The target is a single-stranded DNA-binding protein from an unclassified Pseudoalteromonas.

Target sequence: MSVIIEVMDTNNSHLPKPRTIKGKDGKADRVIYDQTAFAHLGGVFPVEMRLTHNDVSEVLEVGKYLLHPTSFKVGRFGGLEIDNFNMVLEPYTPAAK

Starting antibody Fv, numbered sequentially along each chain: VH: EVQLVESGGGLVQPGGSLRLSCAASGFTFSKYAMSWVRQAPGKGLEWVSVIGRFGRIYYADSVKGRFTISRHNSKNTLYLQMNSLRAEDTAVYYCARGEYWLDVWGQGTTVTVSS VL: DIVMTQSPSFLSASVGDRVTITCRASQGVLEHLLAWYQQKPGKAPKLLIYAANILQSGVPSRFSGSGSGTEFTLTISSLQPEDFATYYCQQYSGLSKMTFGQGTKLEIK

Predicted structure:
Amino acid sequence: MSVIIEVMDTNNSHLPKPRTIKGKDGKADRVIYDQTAFAHLGGVFPVEMRLTHNDVSEVLEVGKYLLHPTSFKVGRFGGLEIDNFNMVLEPYTPAAK
Amino acid sequence: EVQLVESGGGLVQPGGSLRLSCAASGFTFSKYAMSWVRQAPGKGLEWVSVIGRFGRIYYADSVKGRFTISRHNSKNTLYLQMNSLRAEDTAVYYCARGEYWLDVWGQGTTVTVSS
Amino acid sequence: DIVMTQSPSFLSASVGDRVTITCRASQGVLEHLLAWYQQKPGKAPKLLIYAANILQSGVPSRFSGSGSGTEFTLTISSLQPEDFATYYCQQYSGLSKMTFGQGTKLEIK
């Protein structure tokens, strides 16, 4: 079982948007990369969400992806939660030969 | 050190074909989009094609239908198959790493299309 | 396609000068995907700046970029002998199409 995360070309929202995180106490600045995606959660419409990447090479192409089970954790109150800082997404290709 | 090395350029007649290769080293090739950019003698840079890490492909209109980009991840190699070559395809062809901006470039390989 | 037009096409300057190169787009472009490259004769281009104003690793701080919408600039605050080269701006469109400016050749006076 997996949640489908979709990257769509909607008004260029799938393209990486760099954001600089300022370094502290002599440490170098870093650049992280945001992109918009859409989660298929069982409703009529997918729900907009944000993906954040540490390197531009991690930015996902337009397409559908399976949310890997390792993307979840059990929270401090015992609930199943998304691990937002360790999401694992794999390309989803419907039944192709 | 990150390195890209092109090969396969040469002299070819109009209507002919040529296959360019780009050998990558020093980074995890399969995790990067890869591009071809060309530069005609005395002219500026012209983007040719990109292939994404999951295989999504785009071409410049000037080469669509004639050129085919491909990659072989286990061999760390990018390819450009050029068919139906024309005089205006004469250029230095660069292999480059990336899609949105190109952070590593090879030295280029020269393609001359002439009678 | 988006046409990127650089001005000037040719620039003569002295070591120590402040140099500004302008790149104009035929329509609005995404500044977070705007890049600048340096190319020396017989060599491949080298990325200087991406996202309009972020320096690539290893690029001297005398290089800077700015702009938005249709107009972008590359500035060299104090020209050094190794900076004589041709400079290109580059945009990336949402249709995965990349276009470059025609280039600005910077020569020693």

Every structure here, and every gain, loss or lack of change, is estimated by computation rather than measured.

## Candidate 1: Phe54, Tyr100 and Leu95

What happens when heavy-chain Phe54 to Thr, heavy-chain Tyr100 to Ile and light-chain Leu95 to Met are combined?

Result: The candidate ranks lower than its parent, the starting design, and is set aside. In CDR-H2, Thr54 adds a hydrogen bond to target Glu61 but loses the ring's packing against target Tyr65 and Pro91. In CDR-H3, Ile100 keeps target Leu15 and Pro16 but loses Val56 and Val59. Met95, in CDR-L3, only grazes target Asp9. Lost aromatic packing is a plausible cause, though no single swap can be blamed.

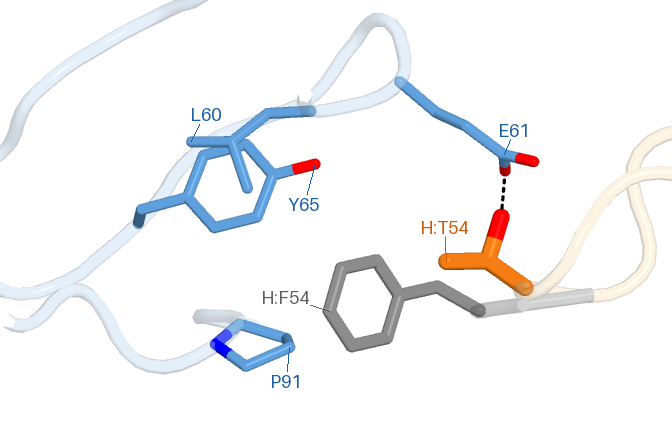
Heavy-chain Phe54 to Thr near target Leu60, Glu61, Tyr65 and Pro91, with the old side chain gray, the new one orange and target residues blue. Here and below, any dashes link polar atoms that lie close in one sampled model; the description keeps to bonds found in a majority of the models.

## Candidate 2: Leu30

How does light-chain Leu30 to Ser, in CDR-L1, fare?

Result: The swap is predicted to be harmless, but without a gain the parent stays. Leucine rests against target Asn12, whereas serine makes no lasting contact. This touch between a greasy side chain and a polar one seems to contribute little.

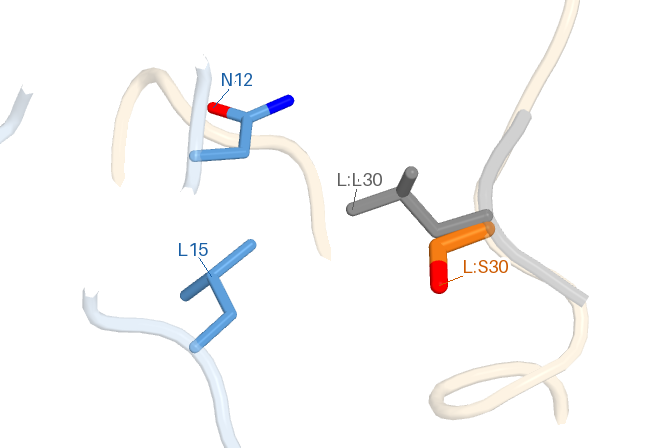
Light-chain Leu30 to Ser, with target Asn12 and Leu15.

## Candidate 3: Gly52

What does heavy-chain Gly52 to Asp do in CDR-H2?

Result: The modelled interaction gets weaker, and the swap is dropped. Glycine just brushes target Glu61, while aspartate puts a negative charge beside that acid. Heavy-chain Arg53 and Phe54 both lose their backbone hydrogen bonds to Glu61. Repulsion probably unsettles the loop, outweighing new contacts with target Leu60 and Pro16.

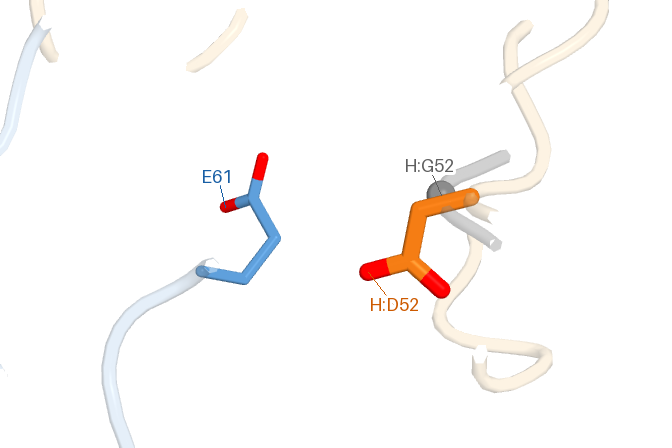
Heavy-chain Gly52 to Asp, with target Glu61.

## Candidate 4: Tyr100

What follows from heavy-chain Tyr100 to Lys?

Result: This is a large predicted loss, so the parent is kept. Tyrosine lies against target Leu15, Pro16, Val56 and Val59, all nonpolar. With lysine, the antibody cannot be placed reliably, so its new contacts are unknown. A flexible, charged chain is presumably a poor substitute for a broad ring on this patch.

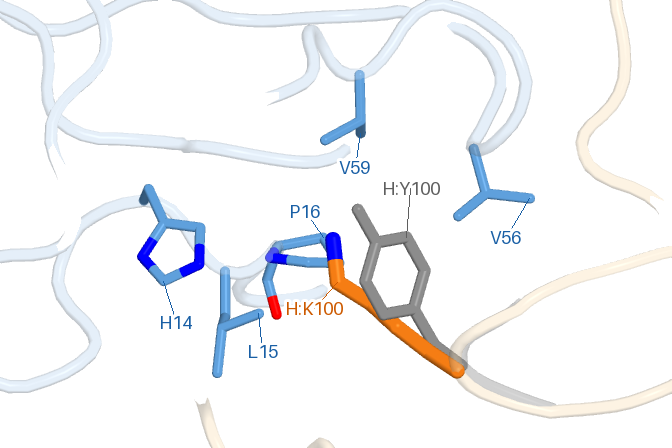
Heavy-chain Tyr100 to Lys, laid onto the parent's pose, with target His14, Leu15, Pro16, Val56 and Val59.

## Candidate 5: Tyr92

Where does light-chain Tyr92 to Asn, in CDR-L3, rank?

Result: It ranks lower and is not kept. Tyrosine packs against target Leu15, which the smaller, polar asparagine no longer holds. Heavy-chain Arg56 also loses touch with target Val62. Covering Leu15 appears to be worthwhile.

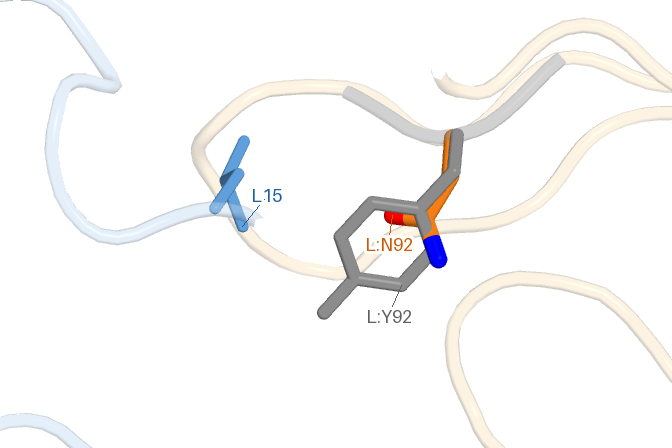
Light-chain Tyr92 to Asn, with target Leu15.

## Candidate 6: Glu99

What is the effect of heavy-chain Glu99 to Lys, in CDR-H3?

Result: The modelled interaction gets stronger, and this candidate becomes the parent. Glutamate has no stable contact, but lysine forms a salt bridge with target Glu61, and heavy-chain Arg56 now forms one too. Heavy-chain Phe54 lets go of Glu61, and Arg56 stops packing on target Val62. The charge pairing apparently more than repays these losses, mirroring candidate 3.

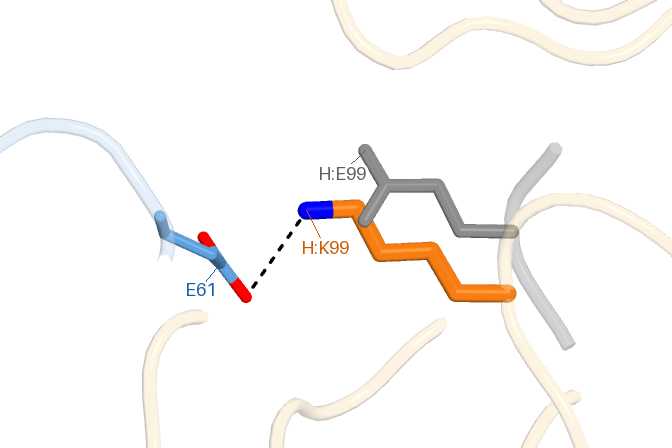
Heavy-chain Glu99 to Lys, with target Glu61.

## Candidate 7: Phe54

How does the new parent respond to heavy-chain Phe54 to Val?

Result: The candidate ranks far lower and is discarded. Phenylalanine packs against target Tyr65 and Pro91, while valine touches Glu61 instead. Threonine loses the same ring contacts in candidate 1, suggesting that this position needs reach and a flat face as well as hydrophobicity.

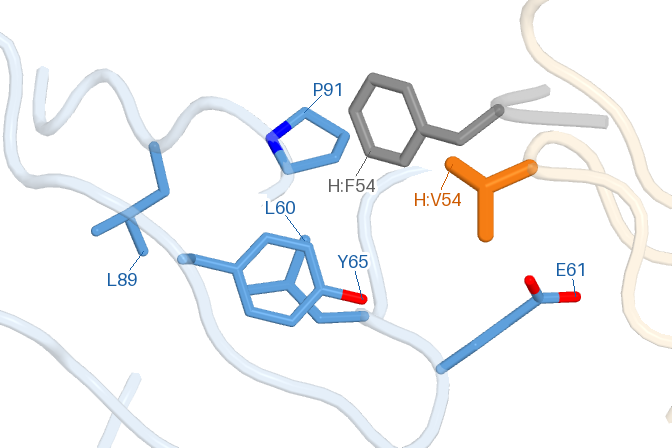
Heavy-chain Phe54 to Val, with target Leu60, Glu61, Tyr65, Leu89 and Pro91.

## Candidate 8: Tyr50

What comes of light-chain Tyr50 to Arg, in the framework?

Result: The swap is predicted to be helpful and joins heavy-chain Lys99 in the parent. Tyrosine only skims target Val31 and Tyr33, whereas the long arginine hydrogen-bonds to Tyr33. Replacing a marginal touch with a defined polar contact likely explains the gain.

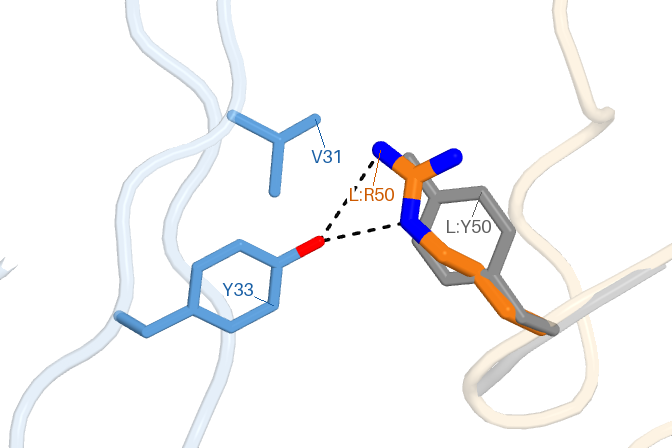
Light-chain Tyr50 to Arg, with target Val31 and Tyr33.

## Candidate 9: Trp101

What does heavy-chain Trp101 to Tyr, in CDR-H3, change?

Result: It is predicted to be very harmful, and the parent stands. Tryptophan packs against target Tyr33 and Val56, but the tyrosine version yields no dependable pose. Aromatic character alone seems insufficient, perhaps because one ring cannot fill the space of two.

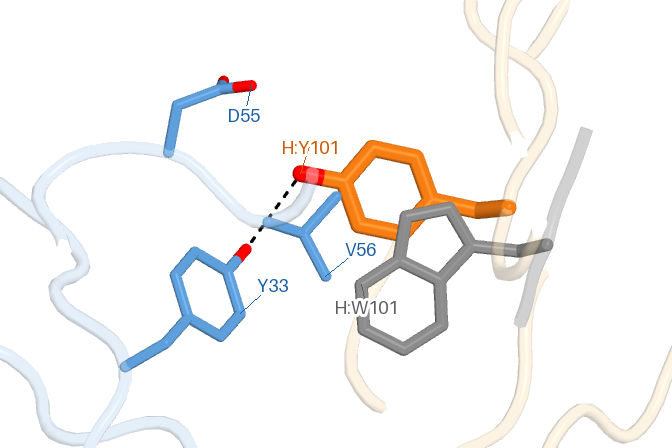
Heavy-chain Trp101 to Tyr, with target Tyr33, Asp55 and Val56.

## Candidate 10: Arg53, Tyr100 and Trp101

How do the heavy-chain swaps Arg53 to Asn, Tyr100 to Val and Trp101 to Tyr fare together?

Result: They bring a large predicted loss, and none is kept. In the parent, Arg53 of CDR-H2 hydrogen-bonds to the backbone of target Ser57 and Glu58, while the two aromatics cover target Pro16, Tyr33, Val56 and Val59. All three replacements are smaller, and the resulting pose is uncertain. Trp101 to Tyr is very harmful alone, so the cost of the other swaps cannot be read here.

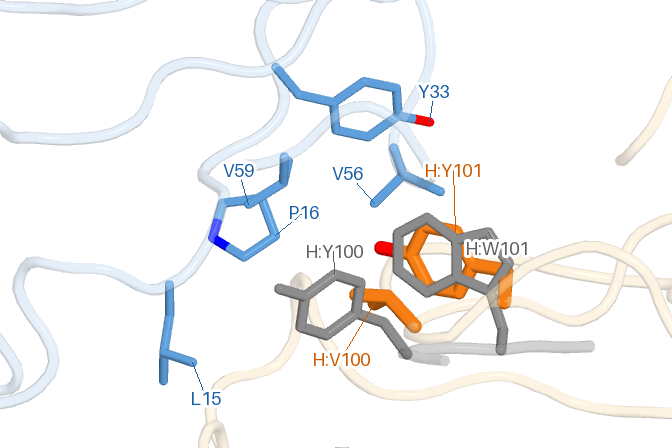
Heavy-chain Tyr100 to Val and Trp101 to Tyr, with target Leu15, Pro16, Tyr33, Val56 and Val59.

## Candidate 11: Ser93

What happens with light-chain Ser93 to Thr, in CDR-L3?

Result: The ranking is essentially unchanged, and the parent keeps serine. Neither residue makes a steady contact with the target, so the added methyl group probably has nothing to act on.

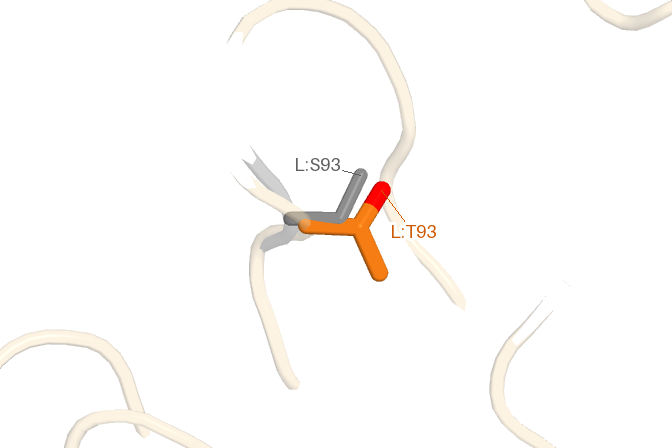
Light-chain Ser93 to Thr, with no target residue near enough to draw.

## Candidate 12: Tyr32

How does heavy-chain Tyr32 to Phe, in CDR-H1, compare?

Result: It is predicted to be harmless, though not an improvement, so it is not adopted. Both rings pack against target Ser57, which suggests the hydroxyl is dispensable.

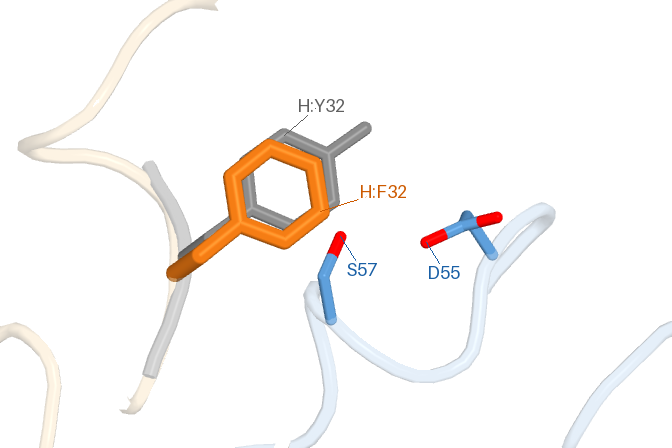
Heavy-chain Tyr32 to Phe, with target Asp55 and Ser57.

## Candidate 13: Arg53, Arg56 and Leu30

What do heavy-chain Arg53 to Leu, heavy-chain Arg56 to Asp and light-chain Leu30 to Ala do together?

Result: The modelled interaction gets much weaker, and the parent remains. No trustworthy pose emerges. Leucine's side chain cannot reproduce Arg53's hydrogen bonds. Arg56 pairs with target Glu61 and bonds to the Val62 backbone, so aspartate would likely turn attraction into repulsion. Since light-chain Leu30 tolerates serine, the arginine swaps are the likelier causes, although neither is tested alone.

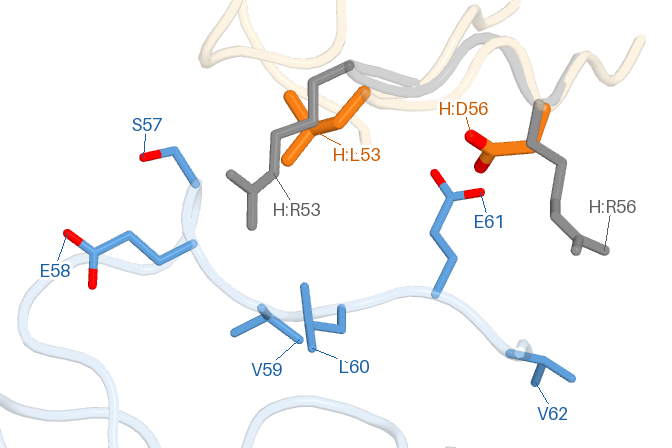
Heavy-chain Arg53 to Leu and Arg56 to Asp, laid onto the parent's pose, with target Ser57 through Val62.

## Candidate 14: Glu31, His32 and Ser93

What is the joint effect of the light-chain swaps Glu31 to Asp, His32 to Tyr and Ser93 to Thr?

Result: This is a predicted gain, and all three pass into the parent. In CDR-L1, histidine packs against target Lys17 and Pro18, and the larger tyrosine extends that contact to Pro16. Positions 31 and 93 have no steady contact before or after. Aromatic rings suit proline, making Tyr32 a plausible contributor. However, only Thr93 is tested alone, with no effect, so the credit cannot be assigned.

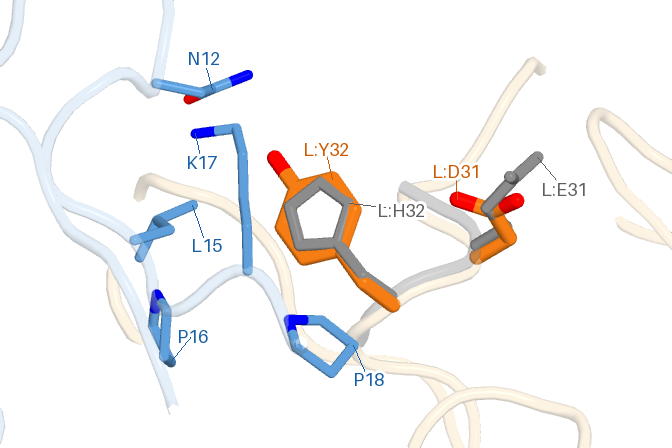
Light-chain His32 to Tyr and Glu31 to Asp, with target Asn12, Leu15, Pro16, Lys17 and Pro18.

## Candidate 15: Tyr100

Where does heavy-chain Tyr100 to Leu place the design?

Result: It ranks far lower, so tyrosine stays. Leucine keeps target Pro16 and Val56 but loses Val59. One lost contact hardly explains so large a drop. Still, every candidate with Ile, Lys, Val or Leu here ranks lower, consistent with a need for a broad ring.

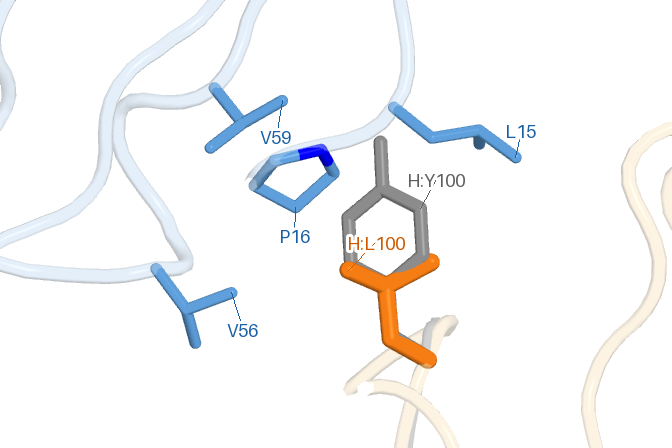
Heavy-chain Tyr100 to Leu, with target Leu15, Pro16, Val56 and Val59.

## Candidate 16: Leu33

What follows from light-chain Leu33 to Asp, in CDR-L1?

Result: The predicted loss is large, and the swap is left out. Leucine packs against target Leu15 and Pro16, whereas aspartate touches only Leu15. Contacts gained elsewhere, including a hydrogen bond from the light-chain Gly94 backbone to target Asn12, do not compensate. Pressing a charge against this nonpolar surface is probably costly.

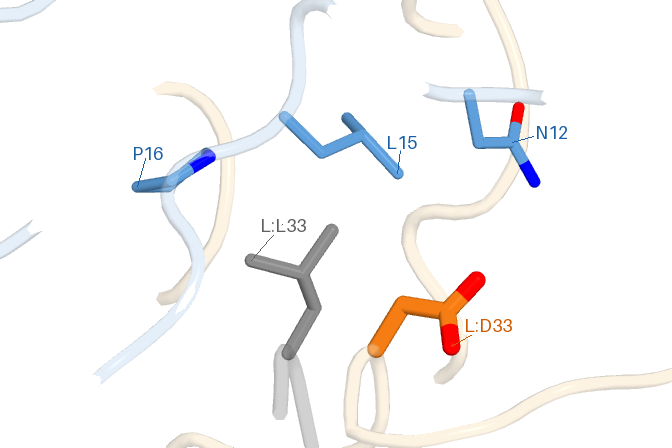
Light-chain Leu33 to Asp, with target Asn12, Leu15 and Pro16.

## The final design

Candidate 14 is the best overall, ranking far higher than the start, with a confidently predicted interface. It carries heavy-chain Glu99 to Lys and light-chain Tyr50 to Arg, Glu31 to Asp, His32 to Tyr and Ser93 to Thr.

Final sequence: VH: EVQLVESGGGLVQPGGSLRLSCAASGFTFSKYAMSWVRQAPGKGLEWVSVIGRFGRIYYADSVKGRFTISRHNSKNTLYLQMNSLRAEDTAVYYCARGKYWLDVWGQGTTVTVSS VL: DIVMTQSPSFLSASVGDRVTITCRASQGVLDYLLAWYQQKPGKAPKLLIRAANILQSGVPSRFSGSGSGTEFTLTISSLQPEDFATYYCQQYTGLSKMTFGQGTKLEIK

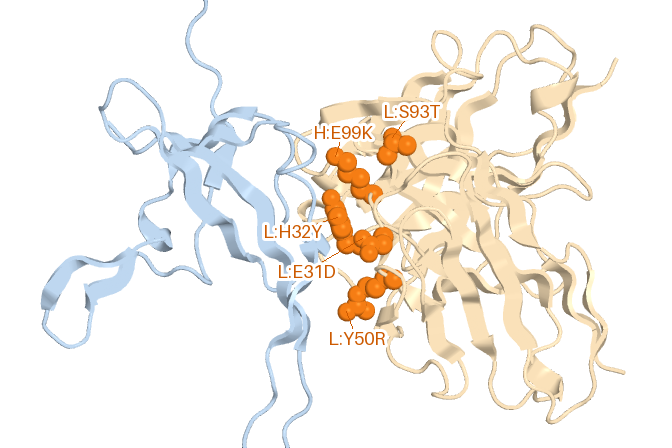
The final complex, with the target pale blue, the binder pale orange and side chains that differ from the start as orange spheres.

## What this target wants

The predictions favor large aromatics at three heavy-chain positions: Phe54 against target Tyr65 and Pro91, Tyr100 against target Pro16, Val56 and Val59, and Trp101 against target Tyr33 and Val56. Along target Leu15 to Pro18, they favor nonpolar cover from light-chain Leu33 and Tyr92, and probably Tyr32.

Around target Glu61 they favor positive charge, supplied by heavy-chain Lys99 and Arg56. Long hydrogen-bond donors also appear to suit this surface, with heavy-chain Arg53 reaching the backbone of target Ser57 and Glu58, and light-chain Arg50 reaching target Tyr33.

Light-chain positions 30 and 93 tolerate the single swaps tried, and heavy-chain position 32 accepts Tyr or Phe. The changes to avoid, by these predictions, are acids near target Glu61, charges on the nonpolar patch around target Leu15 and Pro16, and smaller replacements for the three central aromatics.